# Side-chain requirements of a nanobody designed against a bacterial pathogenicity locus protein

The target was a bacterial protein annotated as "Pathogenicity locus", of which the sequence used here may represent a single domain.

Target sequence: MAFSSNEKELLRTVKGVGPKVIARLEELGFSGFEELAEADARDITKAISEELGASCWRNSPMARAAIEGAIRLAQEKSEGKGS

The site comprised two stretches of helix and loop. One, from Gly16 to Arg24, combined a glycine-rich loop with the basic residues Lys20 and Arg24. The other, from Leu52 to Ala66, mixed the largely nonpolar Cys56, Trp57 and Met62 with the polar Ser55, Arg58, Asn59 and Ser60.

The binder was a nanobody (VHH) of 121 residues, whose three recognition loops are termed CDR1, CDR2 and CDR3.

Starting design: QVQLQESGGGLVQAGGSLRLSCAASGRMDGDNNMGWYRQAPGKERELVATISDNGVIDYADSVRGRFTIARDNAKNTVYLQMNSLNPEDTAVYYCNALVLSPYDLSEYDYWGQGTQVTVSS

Residues are numbered sequentially along each chain, not by an antibody convention. At each step, a script edited the best design so far, here called the template. All structures and effects described were computed by a structure prediction model rather than measured, and real binding may differ.

## 1. G30Y/L100D

Predicted binding after G30Y/L100D was worse than that of the template, at this point the starting design. The edits replaced a flexible CDR1 glycine with a bulky aromatic residue and a nonpolar CDR3 leucine with an acidic one. Neither design could be placed reliably on the target, so contacts could not explain the decline. Both edits were discarded.

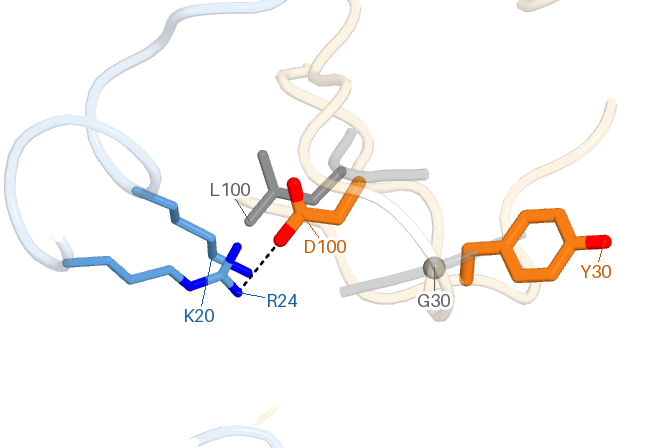
G30Y/L100D near target Lys20 and Arg24, with the old binder superimposed on the new pose, old side chains in gray, new ones in orange and target residues in blue. The close-ups each come from a single predicted structure, whose polar contacts are dashed; some don't hold up in repeat predictions, and the text doesn't count them.

## 2. L98I

The net result of L98I was essentially unchanged predicted binding. This CDR3 edit moved the branch point of the side chain while preserving its size and nonpolar character. Ile98 only grazed target Ala54 and Cys56, apparently too lightly to matter, and the template kept Leu98.

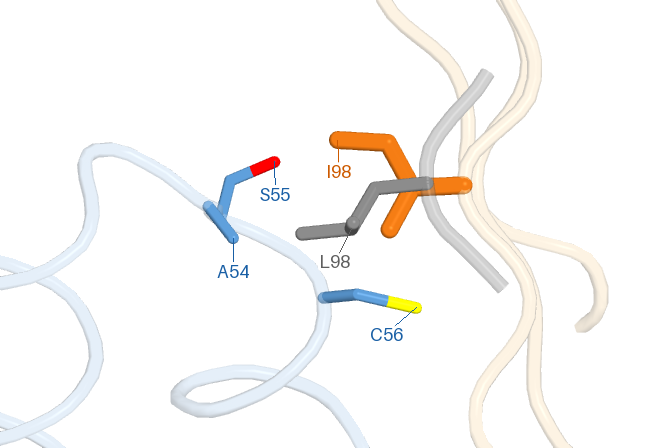
L98I beside target Ala54, Ser55 and Cys56.

## 3. L105W

With L105W, the binder's predicted hold on the target loosened. Tryptophan kept this CDR3 position hydrophobic but introduced a much larger, rigid ring system. The pose was uncertain both before and after, so the loss could not be traced to a contact. The edit was dropped.

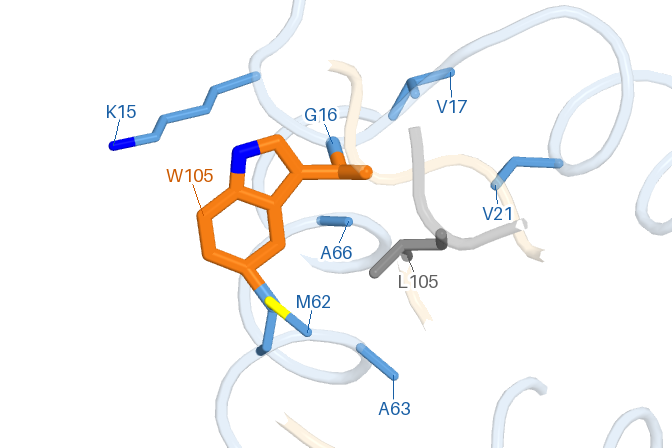
L105W with target residues including Gly16, Val21, Met62 and Ala63.

## 4. N33Q/L105I

After N33Q/L105I, the binder was predicted to bind better than the template. A defined pose emerged, in which Gln33 of CDR1, one methylene longer than asparagine, rested against target Cys56. In CDR3, Ile105 formed a backbone-to-backbone hydrogen bond with target Gly16 and nestled among Gly16, Trp57, Met62 and Ala63.

Isoleucine suits such nonpolar surroundings, and its branch next to the backbone may have steadied the loop. Because the edits came together, however, neither could be credited alone. Both entered the new template.

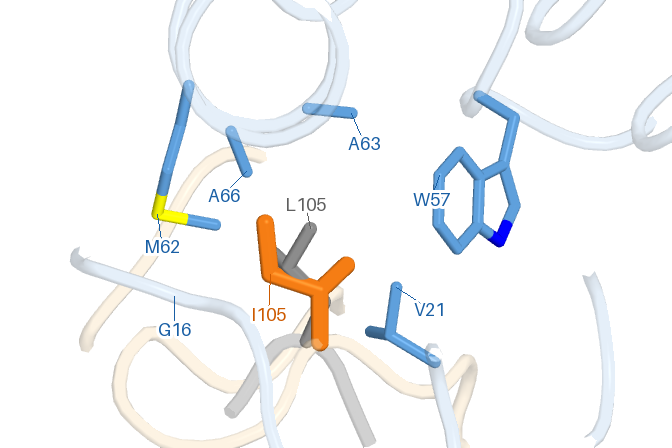
L105I among target Gly16, Trp57, Met62 and Ala63.

## 5. L100E/S101R

The outcome of L100E/S101R was far poorer predicted binding. In the template's CDR3, Leu100 lay against target Cys56 and Trp57, while Ser101 only brushed target Met62. With both positions charged, the binder no longer had a reliable pose. Placing a carboxylate on a nonpolar patch was a plausible cause, although the long arginine may also have contributed. Neither edit was kept.

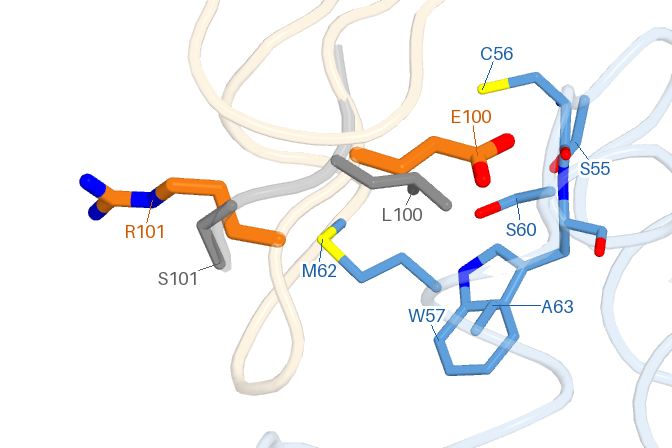
L100E/S101R superimposed on the template's pose, near target Cys56, Trp57 and Met62.

## 6. L100F

With L100F alone, the modelled hold on the target loosened greatly. Leucine's contacts with target Cys56 and Trp57 gave way to an uncertain pose. Since phenylalanine is also hydrophobic, nonpolar character was evidently insufficient, and the smaller, branched leucine probably fitted this surface better than a flat ring. Leu100 was retained.

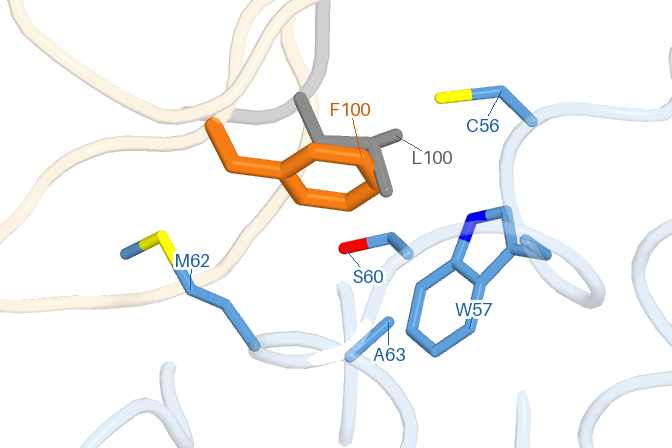
L100F beside target Cys56, Trp57 and Ser60.

## 7. L100F/D104T

Computed binding after L100F/D104T was far worse than that of the template. Asp104 of CDR3 had accepted hydrogen bonds from the backbone of target Gly18, Lys20 and Val21 while lying against Gly18, Pro19 and Lys20. A carboxylate is well suited to the start of a helix, where backbone NH groups lack partners, and neutral threonine would be a poor mimic.

The variant could not be placed with confidence and was set aside. As L100F had done similar harm alone, the cost of D104T remained unresolved.

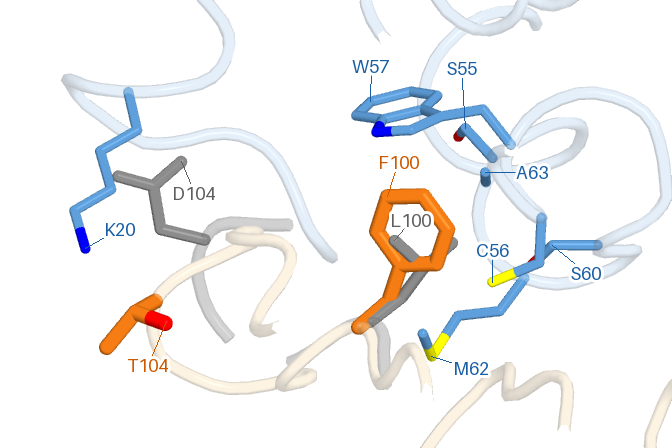
L100F/D104T superimposed on the template's pose, near target Lys20, Cys56 and Trp57.

## 8. G30K/N32Q

On balance, G30K/N32Q gave poorer predicted binding. In CDR1, Gly30 had lightly touched target Met62, and Asn32 target Cys56, but neither longer replacement found a stable partner. Elsewhere, binder Gln33 exchanged its packing against target Cys56 for a hydrogen bond to the Ser55 backbone, and binder Pro102 settled against target Met62. The edits thus seemed to shift neighbouring contacts without adding any of their own, and they were not carried forward.

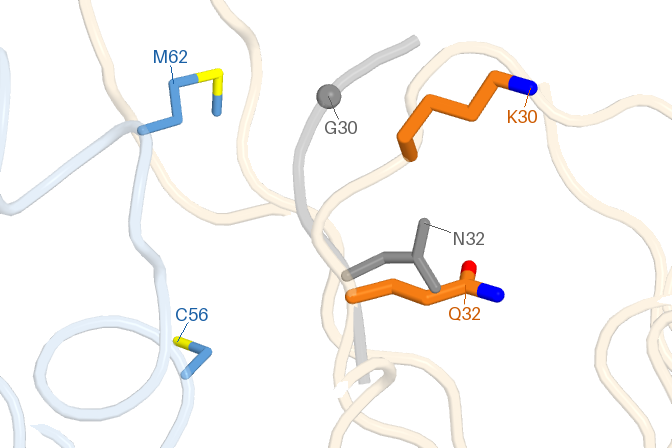
G30K/N32Q with target Cys56 and Met62.

## 9. Q33V/E107S

With Q33V/E107S, the binder's expected grip weakened sharply. Gln33 in CDR1 had leaned on target Cys56, and Glu107 in CDR3 on target Leu52. Both replacements were shorter, and serine also removed a negative charge near target Arg24. No dependable pose remained. Lost reach or lost charge could have been responsible, but the two edits were not separated. The template stayed as it was.

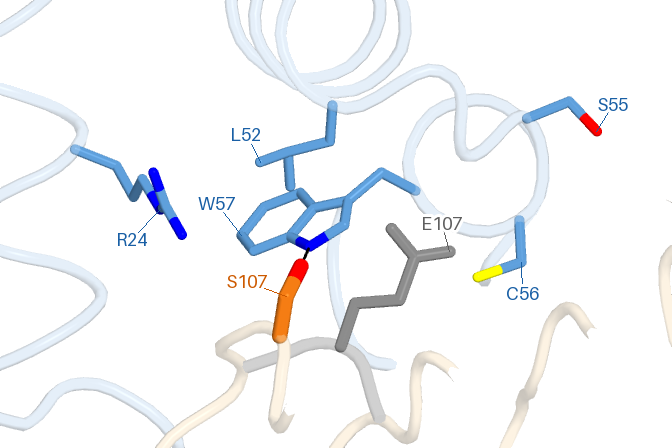
E107S near target Arg24, Leu52 and Trp57.

## 10. L98E

Predicted binding after L98E was far better than that of the template. Leu98 had simply rested on target Cys56. Glu98 lay against both Ser55 and Cys56 of the target and formed hydrogen bonds with Ser55 and the Cys56 backbone. Elsewhere, Asp58 of CDR2 gained a salt bridge with target Arg58, while binder Ser106 lost its contact with target Lys20.

Glutamate probably succeeded because its methylene groups preserved packing while its carboxylate engaged polar groups that neither leucine nor isoleucine could satisfy. This variant became the template.

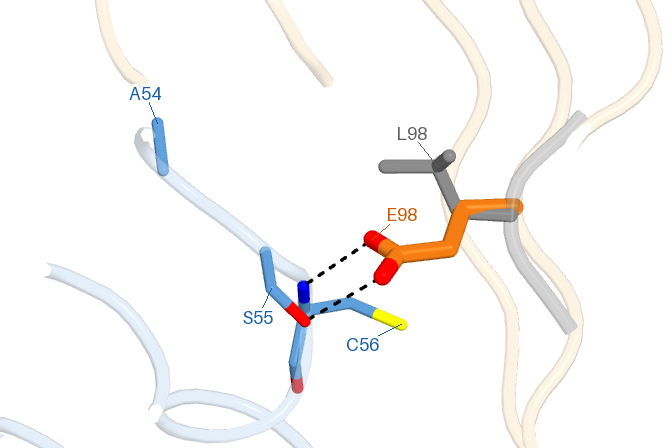
L98E beside target Ala54, Ser55 and Cys56.

## 11. Q33S

The result of Q33S was weaker computed binding. In the current template, Gln33 both touched target Cys56 and donated a hydrogen bond to the backbone of target Ala54. Ser33 kept the packing but lost the hydrogen bond, presumably because it was too short to span the gap. This single edit pointed to the value of reach at this position, and Gln33 was retained.

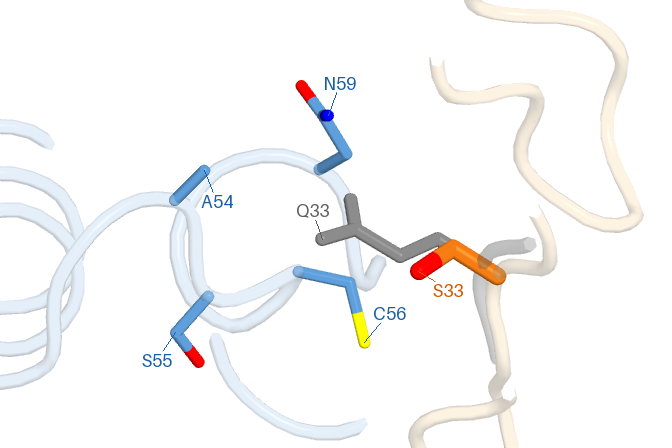
Q33S with target Ala54, Ser55, Cys56 and Asn59.

## 12. E98F/L100F

With E98F/L100F, the predicted hold on the target slackened. Phe98 lay against target Ala54 and Cys56 but could not reproduce glutamate's hydrogen bonds. Phe100 kept leucine's contacts with target Cys56 and Trp57 and added Ser60, so the ring could be accommodated in this setting. Binder Gln33 moved its hydrogen bond from the target's Ala54 backbone to Ser55. In CDR2, Asn54 lost its bond to the backbone of target Asn59 and met target Pro61, while Asp58 gained a bond to that same asparagine.

The aromatic packing apparently did not make up for the polar contacts surrendered, and both edits were discarded.

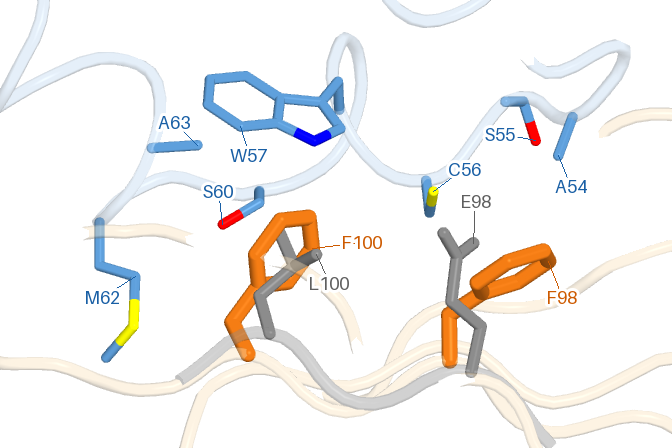
E98F/L100F near target Ala54, Ser55, Cys56, Trp57 and Ser60.

## 13. I105L/D109S

After I105L/D109S, modelled binding fell far below that of the template. Leu105 still contacted target Trp57, Met62 and Ala63 and reached Val21, but lost both the packing and the backbone hydrogen bond with Gly16. Its binder neighbour Asp104 lost its hydrogen bond to target Gly18 and its packing against Gly18 and Pro19.

CDR3 position 109 made no lasting target contact as either residue. The altered branching at 105 was therefore the likelier cause, although an indirect effect of D109S could not be excluded. Neither edit was adopted.

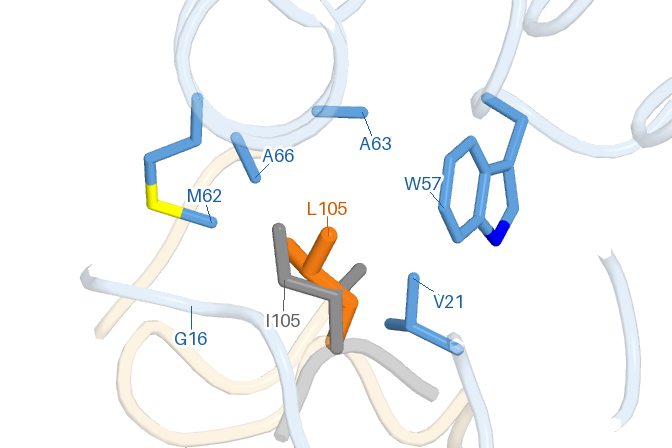
I105L among target Gly16, Val21, Trp57, Met62 and Ala63.

## 14. I105V

The net effect of I105V was much poorer predicted binding. Val105 kept the backbone hydrogen bond with target Gly16 and the packing against Gly16, Trp57, Met62 and Ala63, and binder Ser106 even regained contact with target Lys20. The contacts therefore did not explain the loss. Valine shares isoleucine's branching but has one carbon fewer, so it may have filled the space less completely. Ile105 stayed in the template.

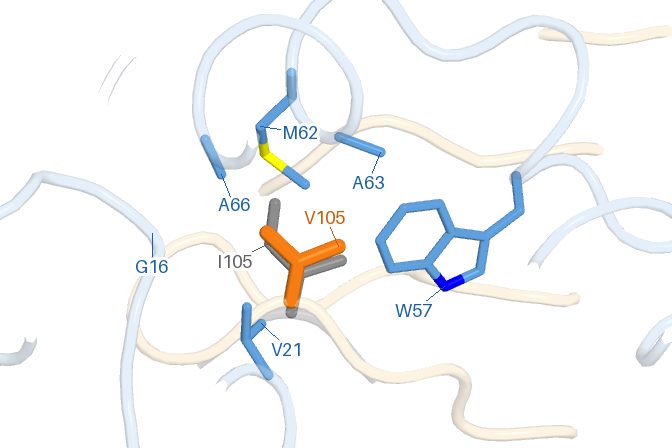
I105V among target Gly16, Trp57, Met62 and Ala63.

## 15. D31Q/D104S

With D31Q/D104S, the binder's computed hold loosened greatly. Asp31 of CDR1 had formed hydrogen bonds with target Ser60 and the Met62 backbone while touching both residues. Binder Asp104 had engaged the backbone of target Gly18, Lys20 and Val21. Each carboxylate thus appeared to cap the start of a helix, and with both replaced by neutral groups the pose became uncertain. The loss could not be apportioned between them, and both aspartates were kept.

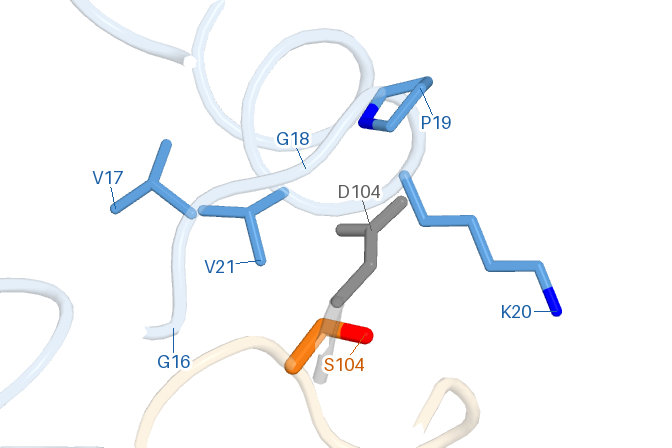
D104S beside the target segment from Gly16 to Val21.

## 16. P102V/Y103D

Predicted binding after P102V/Y103D was better than that of the template. In CDR3, Pro102 had only skimmed target Gly16 and Met62, whereas Val102 sat against Met62, a suitable partner for a small aliphatic side chain. Asp103, like the tyrosine before it, made only marginal contact with target Gly16 and Val17. Closer packing or release of the proline's backbone constraint may have helped, but a contribution from Asp103 could not be ruled out. Both edits were carried forward.

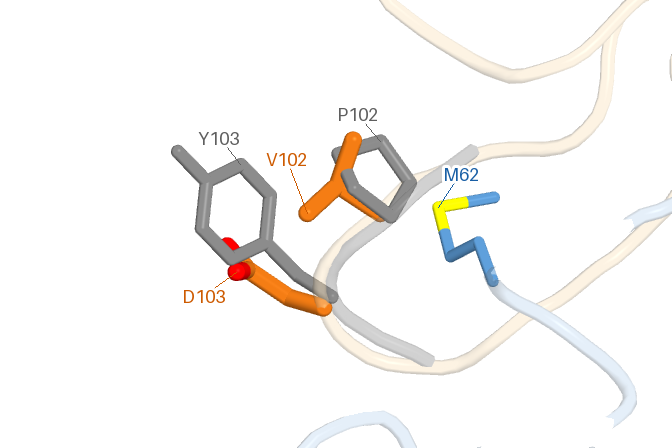
P102V/Y103D with target Met62.

## The final design and the preferences of the target

The best design overall came from step 16 and differed from the start by N33Q/L98E/P102V/Y103D/L105I. It was predicted to bind far better than the starting design, although its interface was modelled with only moderate confidence.

Final design: QVQLQESGGGLVQAGGSLRLSCAASGRMDGDNQMGWYRQAPGKERELVATISDNGVIDYADSVRGRFTIARDNAKNTVYLQMNSLNPEDTAVYYCNAEVLSVDDISEYDYWGQGTQVTVSS

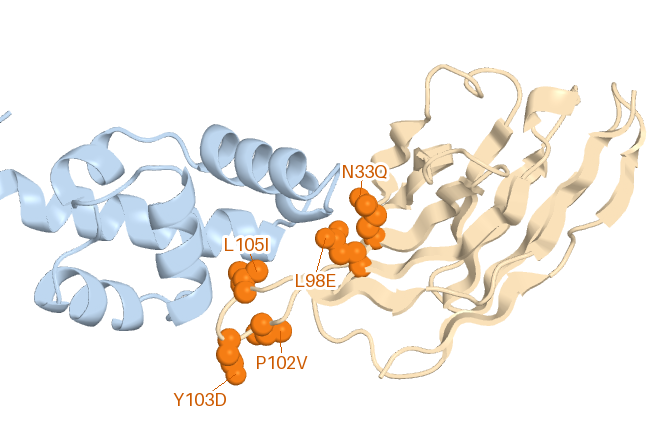
The final complex, with the target in pale blue, the binder in pale orange and the side chains that differ from the start as orange spheres.

The predictions favored a compact aliphatic centre in CDR3, with Leu100 against target Cys56 and Trp57, and Ile105 among target Gly16, Trp57, Met62 and Ala63. Binder Val102, introduced together with Asp103, added packing on target Met62.

Around this centre, they favored acidic side chains able to reach hydrogen-bond donors: binder Glu98 at target Ser55 and Cys56, Asp104 at the backbone of target Gly18, Lys20 and Val21, and Asp31 at target Ser60 and Met62. Binder position 33 did best with glutamine, long enough to reach the backbone of target Ala54. Binder Glu107 and Asp58 formed salt bridges with target Arg24 and Arg58, respectively, and Glu107 also hydrogen-bonded to target Trp57. Binder Asn54 and Val56 met target Asn59, and binder Tyr108 bonded to target Lys20, although these three positions, like Asp58, were never edited.

The predictions disfavored phenylalanine at binder position 100, tryptophan or valine at 105, and serine at 33. With less certainty, because the edits were paired, they also argued against a negative charge at 100, leucine at 105, larger residues at 30 and 32, and removal of the carboxylates at 31, 98, 104 and 107. Overall, they favored closely fitting aliphatic side chains bordered by well-placed acidic groups over added hydrophobic bulk.